# Reading the interface of a minibinder against an XRE-family protein

The surface this binder covers is mostly helical, with nonpolar and aromatic side chains interspersed among arginines. It belongs to a bacterial helix-turn-helix protein of the XRE family, and the binder is an 82-residue chain that lays two helices across it.

Target sequence: MNDNNFIEELKQKREEYGVTQTRLAVACGISRTYFNQIENGIAFPSAELKQTIEKQIERFNPQEPLFLLIDYFRVRFPTTDAAKRVPREP

Starting binder: SELREFERIRAAFEEKIENFEEIIREFRAHLARMEAEGASPEEIRELREAIRETVREHNSLVRILRGFEAQFRRLMRERHHQ

Structure prediction before any mutation:
């Protein structure tokens, strides 16, 4: 994967999951400053670090069990707004 | 079965909740090391904020799971009475 695709995918996932650069950097064992340089295309991480970042960001993904929950209610209440059956997140 | 699907979804939530608990433990261990080694006040503040944020997300998932469990029990009672 080239660095531009990696950076774009990383930024999109981080924003979707709501994880800060600080949290992800700490999880990856690097400084927030270095992480920010990676996301801005200033620093170029090794293949090993890219793999670490990709593994660690998925630890912060809260959405997978929520999708399962929405699908569960959608199947059982097809004429009802399934989102209303899912308990509110906040 | 209905129970099997409920258990599958509960297990997915519990796995993610456990992941957040592991992250919190890792961050707290890191914080203890930073404090012992005299890390800068700014680094300490940032890690403390990261911990608080992760705890809030953990607690949100727990609340959602408890709500689902309660809704599932209600649904099973309703079908039992039919």
């Amino acid at each position: 994967m080239n660095d531009n695709n990696f950076i774009e995918e990383l930024k999109q996932k981080r924003e979707e999951y709501g994880v800060t650069q600080t949290r992800l950097a700490v999880a990856c064992g690097i400084s927030r400053t270095y992480f920010n340089q990676i996301e801005n295309g200033i620093a170029f991480p090794s293949a090993e670090l890219k793999q670490t970042i990709e593994k660690q960001i998925e630890r912060f993904n809260p959405q997978e069990p929520l999708f399962l929950l929405i699908d569960y209610f959608r199947v059982r209440f097809p004429t009802t707004d399934a989102a209303k059956r899912v308990p509110r997140e906040p | 079965s209905e129970l099997r699907e409920f258990e599958r979804i509960r297990a997915a939530f519990e796995e993610k909740i456990e992941n957040f608990e592991e992250i919190i433990r890792e961050f707290r261990a890191h914080l203890a090391r930073m404090e012992a080694e005299g890390a800068s006040p700014e680094e300490i503040r940032e890690l403390r904020e990261a911990i608080r944020e992760t705890v809030r997300e953990h607690n949100s998932l727990v609340r959602i799971l408890r709500g689902f469990e309660a809704q599932f029990r209600r649904l099973m009672r309703e079908r039992h009475h039919q």

All structures and binding outcomes here are computer predictions, not measurements. Each variant is built on the current lead, the best design so far, and compared with it. Changes always refer to binder residues.

## F20S

The F20S variant is predicted to bind about as well as the starting design. In helix 1, F20 rests against the target's F60, whereas the small, polar serine finds no lasting partner. Binder K16 also stops leaning on target N61. The aromatic pairing seems dispensable here, but removing it gains nothing, and the starting design remains the current lead.

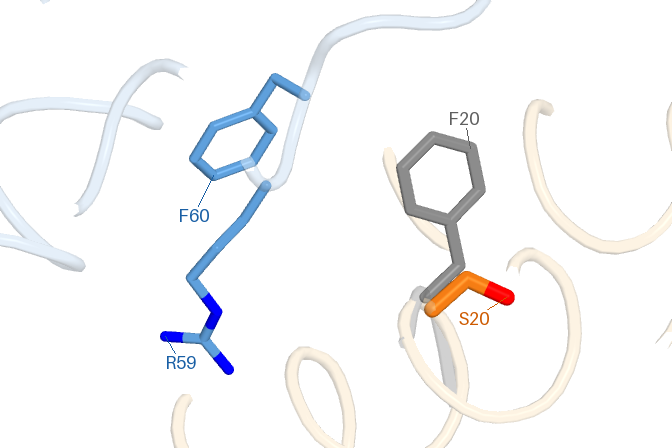
F20S beside target R59 and F60, with the old side chain gray, the new one orange and target residues blue. Each close-up shows one of several predicted models, with close polar atoms joined by dashes; a bond that most other predictions lack is treated as absent in the text.

## E53Y and E57K

Predicted binding is severely impaired in the E53Y/E57K variant. Both helix 2 glutamates form salt bridges with target R23, and without them the model cannot place the binder reliably. Removing two negative charges and adding a positive one beside an arginine is a plausible cause, though we cannot divide the blame between the changes. Both are dropped.

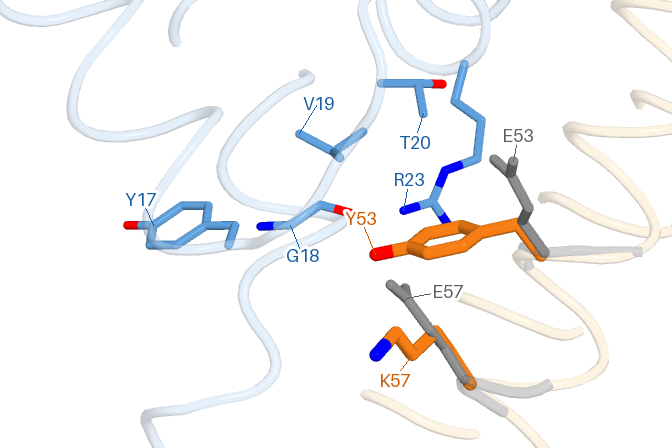
E53Y and E57K laid onto the earlier design's pose, near target Y17, T20 and R23.

## N19Q

With N19Q, the binder is predicted to hold the target much more tightly. Glutamine keeps the amide and adds one methylene of reach, yet both residues only graze target R59 from helix 1. The contacts do not explain so large a gain. This variant becomes the current lead.

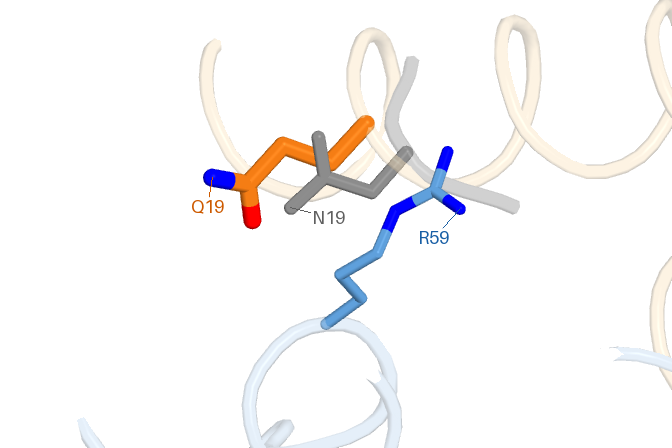
N19Q beside target R59.

## E57Q

E57Q makes for a worse binder in the prediction. Glutamine has nearly the shape of glutamate but no charge, so the salt bridge to target R23 becomes a hydrogen bond. Binder F27 and T54 gain contacts with that arginine, and binder H30 meets target V26, without making up the difference. The charge itself probably matters, and E57 stays.

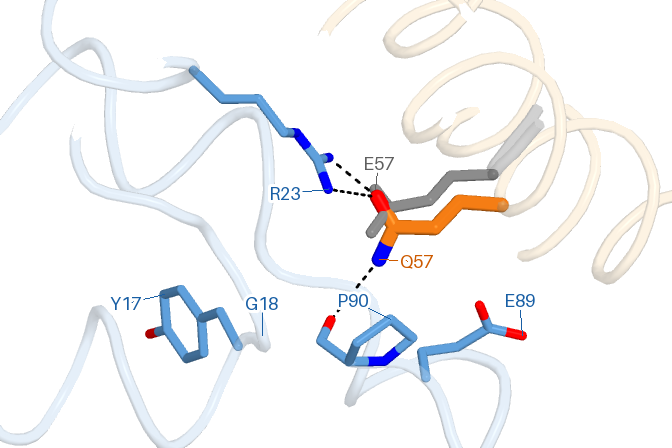
E57Q with target R23, Y17 and G18 nearby.

## F6Y

The F6Y variant is expected to bind on par with the current lead. Neither ring makes sustained contact with the target from this spot in helix 1, so the added hydroxyl presumably has little to act on. The change is not kept.

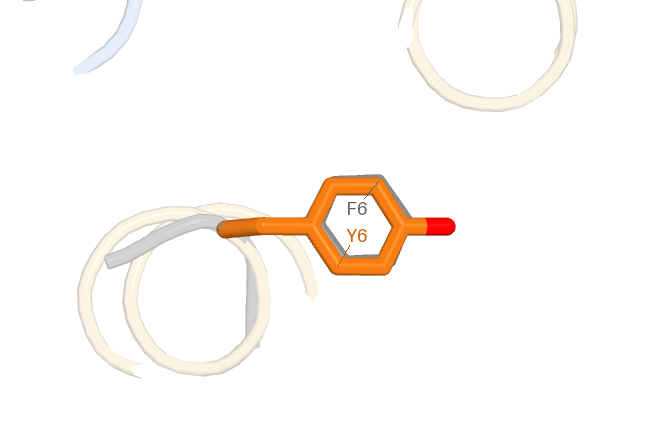
F6Y, with no target residue close enough to be drawn.

## I23T

Computed binding is badly impaired by I23T. The helix 1 isoleucine nestles against target R59 and F60, while the threonine variant has no dependable docked arrangement. Threonine is also branched, but it is smaller and carries a hydroxyl. We can infer that this site needs nonpolar bulk to cover the target's phenyl ring and the hydrocarbon stem of its arginine. I23 stays.

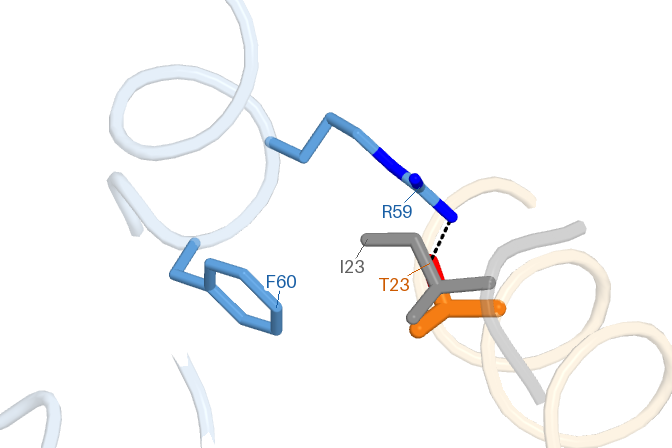
I23T beside target R59 and F60.

## E5D

With E5D, the modelled binder appears to hold the target about as tightly as before. Near the start of helix 1, E5 touches target Y72 and forms a salt bridge with target R76. The shorter aspartate keeps only the tyrosine contact, while binder E53 gains a backbone hydrogen bond with target R23. The lost bridge seems to matter little, and the current lead is unchanged.

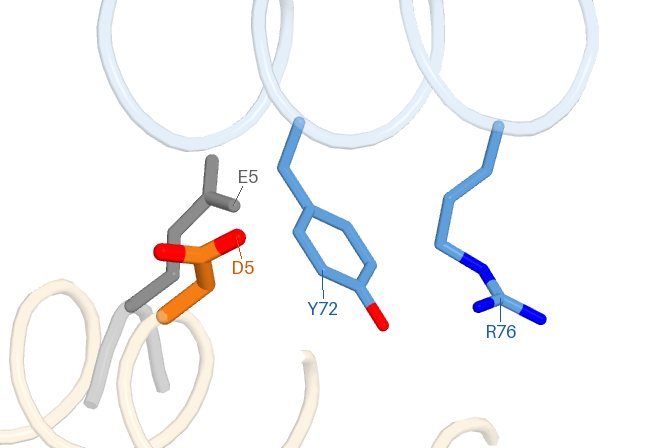
E5D beside target Y72 and R76.

## E22F and I64W

Together, E22F and I64W make for a far worse predicted binder. In the current lead, E22 in helix 1 only brushes target R59, and I64 in helix 2 lightly touches target L66 and L69. With both aromatics installed, no reliable complex emerges. A light contact need not mean spare room: crowding is possible, as is a cost from losing the acid near an arginine. Neither change is tested alone, and neither is kept.

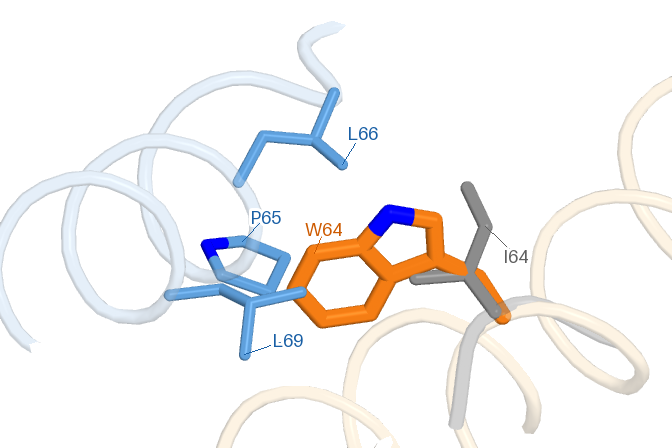
I64W laid onto the earlier design's pose, near target P65, L66 and L69.

## F20M

The F20M variant is predicted to bind more weakly than the current lead. The flexible methionine only skims target R59 and F60, where phenylalanine sits against F60. Binder Q19 and E53 gain contacts, but binder E5 loses its bridge to target R76 and binder K16 slips off target N61.

Loss of the ring is an incomplete explanation, since serine is tolerated here in the starting design. The wider shifts or the different background may matter. F20 stays.

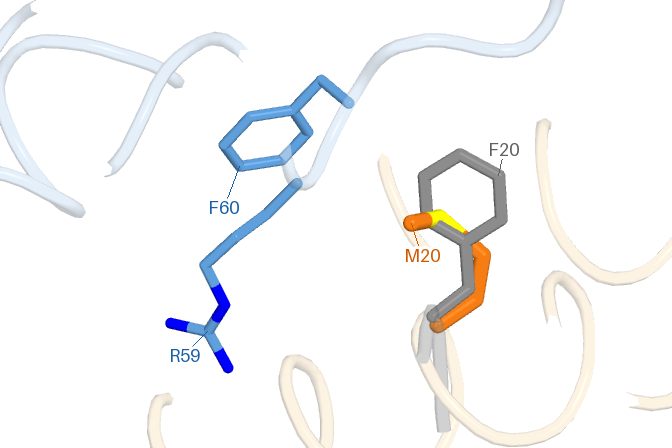
F20M beside target R59 and F60.

## E46D

Predicted binding improves with E46D. In helix 2, the glutamate makes only glancing contact with target T22, V26 and R32, while aspartate settles against T22. A shorter side chain of the same charge may simply fit better. The gain comes even though binder R79 now lies near the like-charged target R76. This variant becomes the current lead.

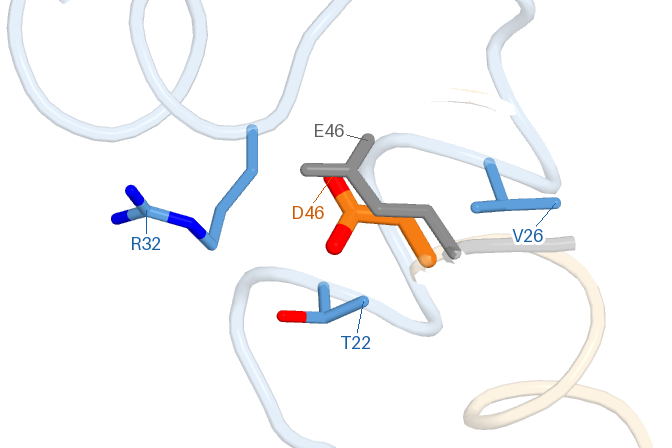
E46D among target T22, V26 and R32.

## E5D and L47V

With E5D and L47V, the binder is predicted to grip the target more tightly. As before, D5 keeps its contact with target Y72 and gives up the bridge to target R76. In helix 2, the compact valine fits against target V26, which leucine only brushes.

Since E5D alone is neutral on an earlier lead, the valine is a tempting explanation, but no variant isolates it. Both changes pass into the current lead.

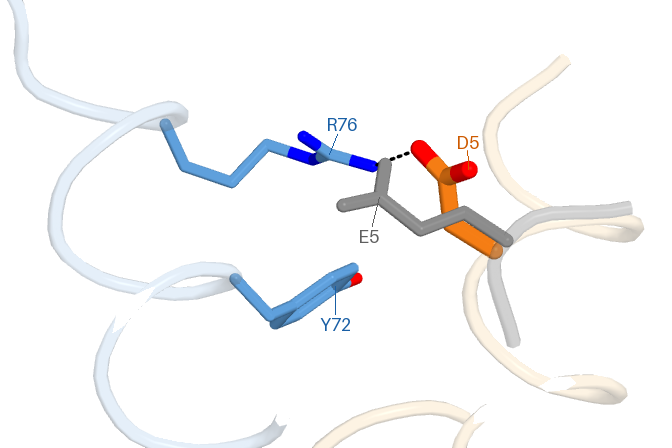
E5D beside target Y72 and R76.

## F27H

F27H makes for a much worse binder in the model. From helix 1, phenylalanine spans target R23, V26 and A27. The smaller, more polar histidine reaches the latter two but loses the arginine. Binder E53 also loses its contact with target T20 and its backbone hydrogen bond with R23, and a new bridge from binder E22 to target R59 does not compensate. This patch likely needs a broad nonpolar ring, and F27 stays.

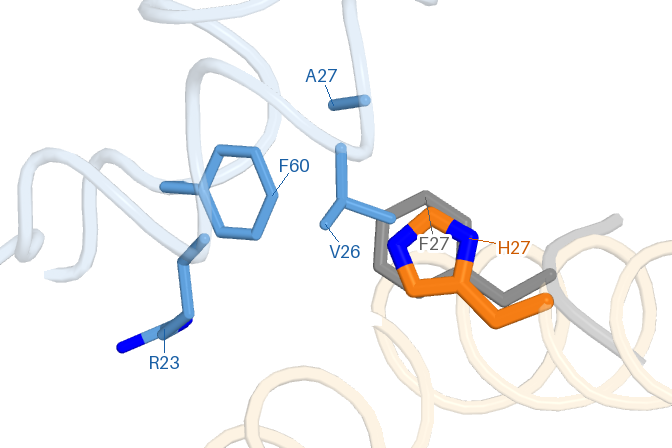
F27H among target R23, V26, A27 and F60.

## I9V

The I9V variant is expected to bind far more weakly than the current lead. In helix 1, isoleucine lies against target L68, L69 and Y72. Valine, one carbon smaller, reaches only the leucines. Binder K16 gains contact with target P65, but binder E2 loses its bridge to target R76 and binder E53 leaves target T20. The smaller side chain may underfill this hydrophobic site, and it is not kept.

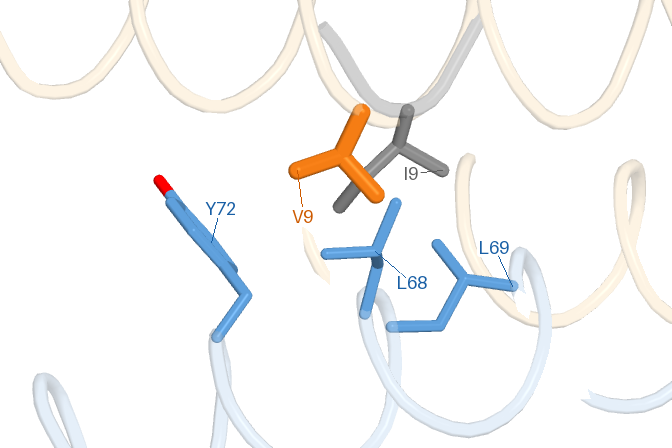
I9V beside target L68, L69 and Y72.

## I9V and E57Q

Modelled binding is impaired when I9V and E57Q are combined. V9 again misses target Y72, and Q57 again trades the salt bridge with target R23 for a hydrogen bond. Binder K16 and T54 gain contacts, while binder Q19 leaves target R59. Each change is unfavorable alone, yet the pair costs less than I9V by itself, which the contacts do not explain. Both are dropped.

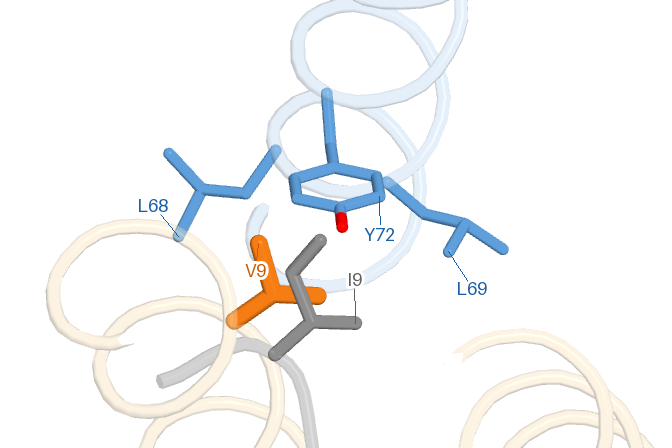
I9V, from the variant that also carries E57Q, beside target L68, L69 and Y72.

## A50I

With A50I, the binder appears in the model to hold the target less tightly. In helix 2, alanine sits against target R23 and V26, and isoleucine extends to target T22 as well. However, binder D46 loses T22, binder V47 loses V26, and binder Q19 loses target R59. Binder K16 and T54 gain hydrogen bonds, but the added bulk probably pushes neighboring side chains off the target. A50 stays.

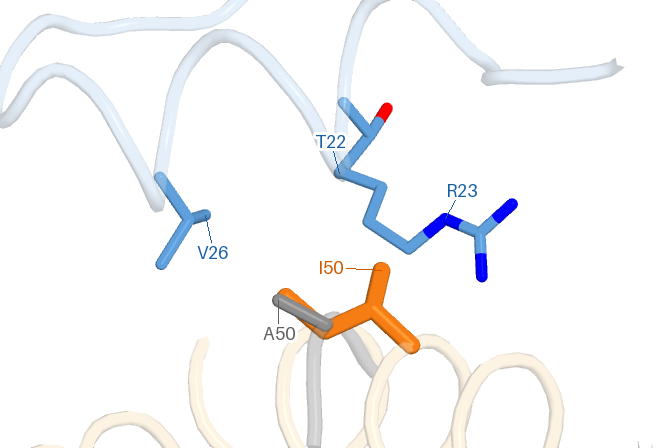
A50I among target T22, R23 and V26.

## R45A and Q71I

R45A and Q71I make for an essentially unchanged binder in the prediction. Both lie in helix 2. Position 45 has no persistent target contact with either side chain, and position 71 meets target F73 as either glutamine or isoleucine. Binder L75 gains contact with target F77, but the extra nonpolar contact brings no net benefit. The current lead stands.

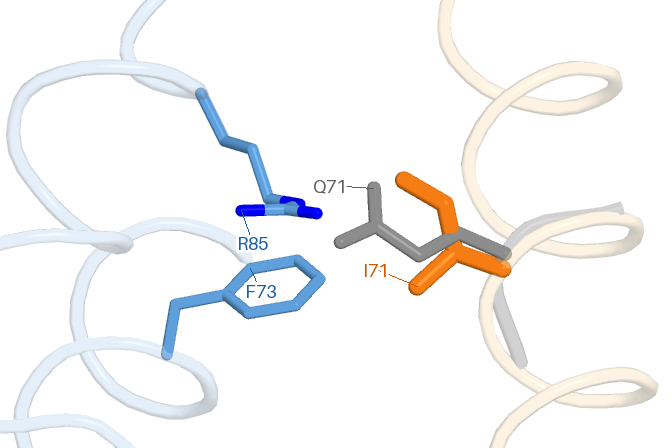
Q71I near target F73 and R85.

## I9V and H80A

The I9V/H80A variant is expected to bind more weakly than the current lead. Position 80, at the end of helix 2, stays clear of the target either way. This time V9 does reach target Y72 along with L68 and L69. Binder E2 and F6 gain contacts around that tyrosine, but binder F68 loses it and binder A12 leaves target P65.

Every variant with V9 falls behind, so a poorer overall fit seems a likelier cause than the loss of one particular contact. Neither change is kept.

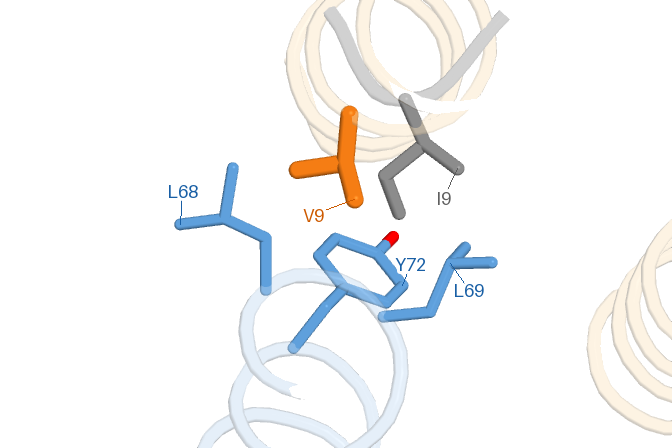
I9V, from the variant that also carries H80A, beside target L68, L69 and Y72.

## The final design

The best design overall carries E5D, N19Q, E46D and L47V. Its interface is modelled with confidence, and it is predicted to bind far better than the starting design.

Final binder: SELRDFERIRAAFEEKIEQFEEIIREFRAHLARMEAEGASPEEIRDVREAIRETVREHNSLVRILRGFEAQFRRLMRERHHQ

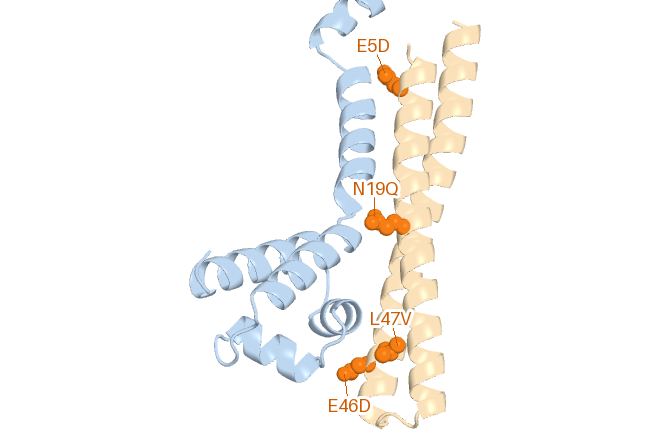
The final complex, with the target pale blue, the binder pale orange and the side chains that differ from the start as orange spheres.

## What this target wants from a binder

The predictions favor full-sized nonpolar side chains along helix 1: I9 against target L68, L69 and Y72, I23 against target R59 and F60, and F27 across target R23, V26 and A27. Binder F13 and F68 also cover the hydrophobic surface around target L69, though neither is varied. At binder position 19 they favor glutamine, and at 20, phenylalanine over methionine.

On helix 2, the predictions favor negative charge facing target R23, most clearly at E57, with E53 tested only alongside it. Near target T22 and V26 they favor compact residues: D46, A50 and, less certainly, V47. Binder positions 5, 6, 45 and 71 look tolerant of the changes tried.

The computed outcomes argue against shrinking I9, making I23 or F27 more polar, neutralizing E57, enlarging A50, or placing large aromatics at binder positions 22 and 64 together.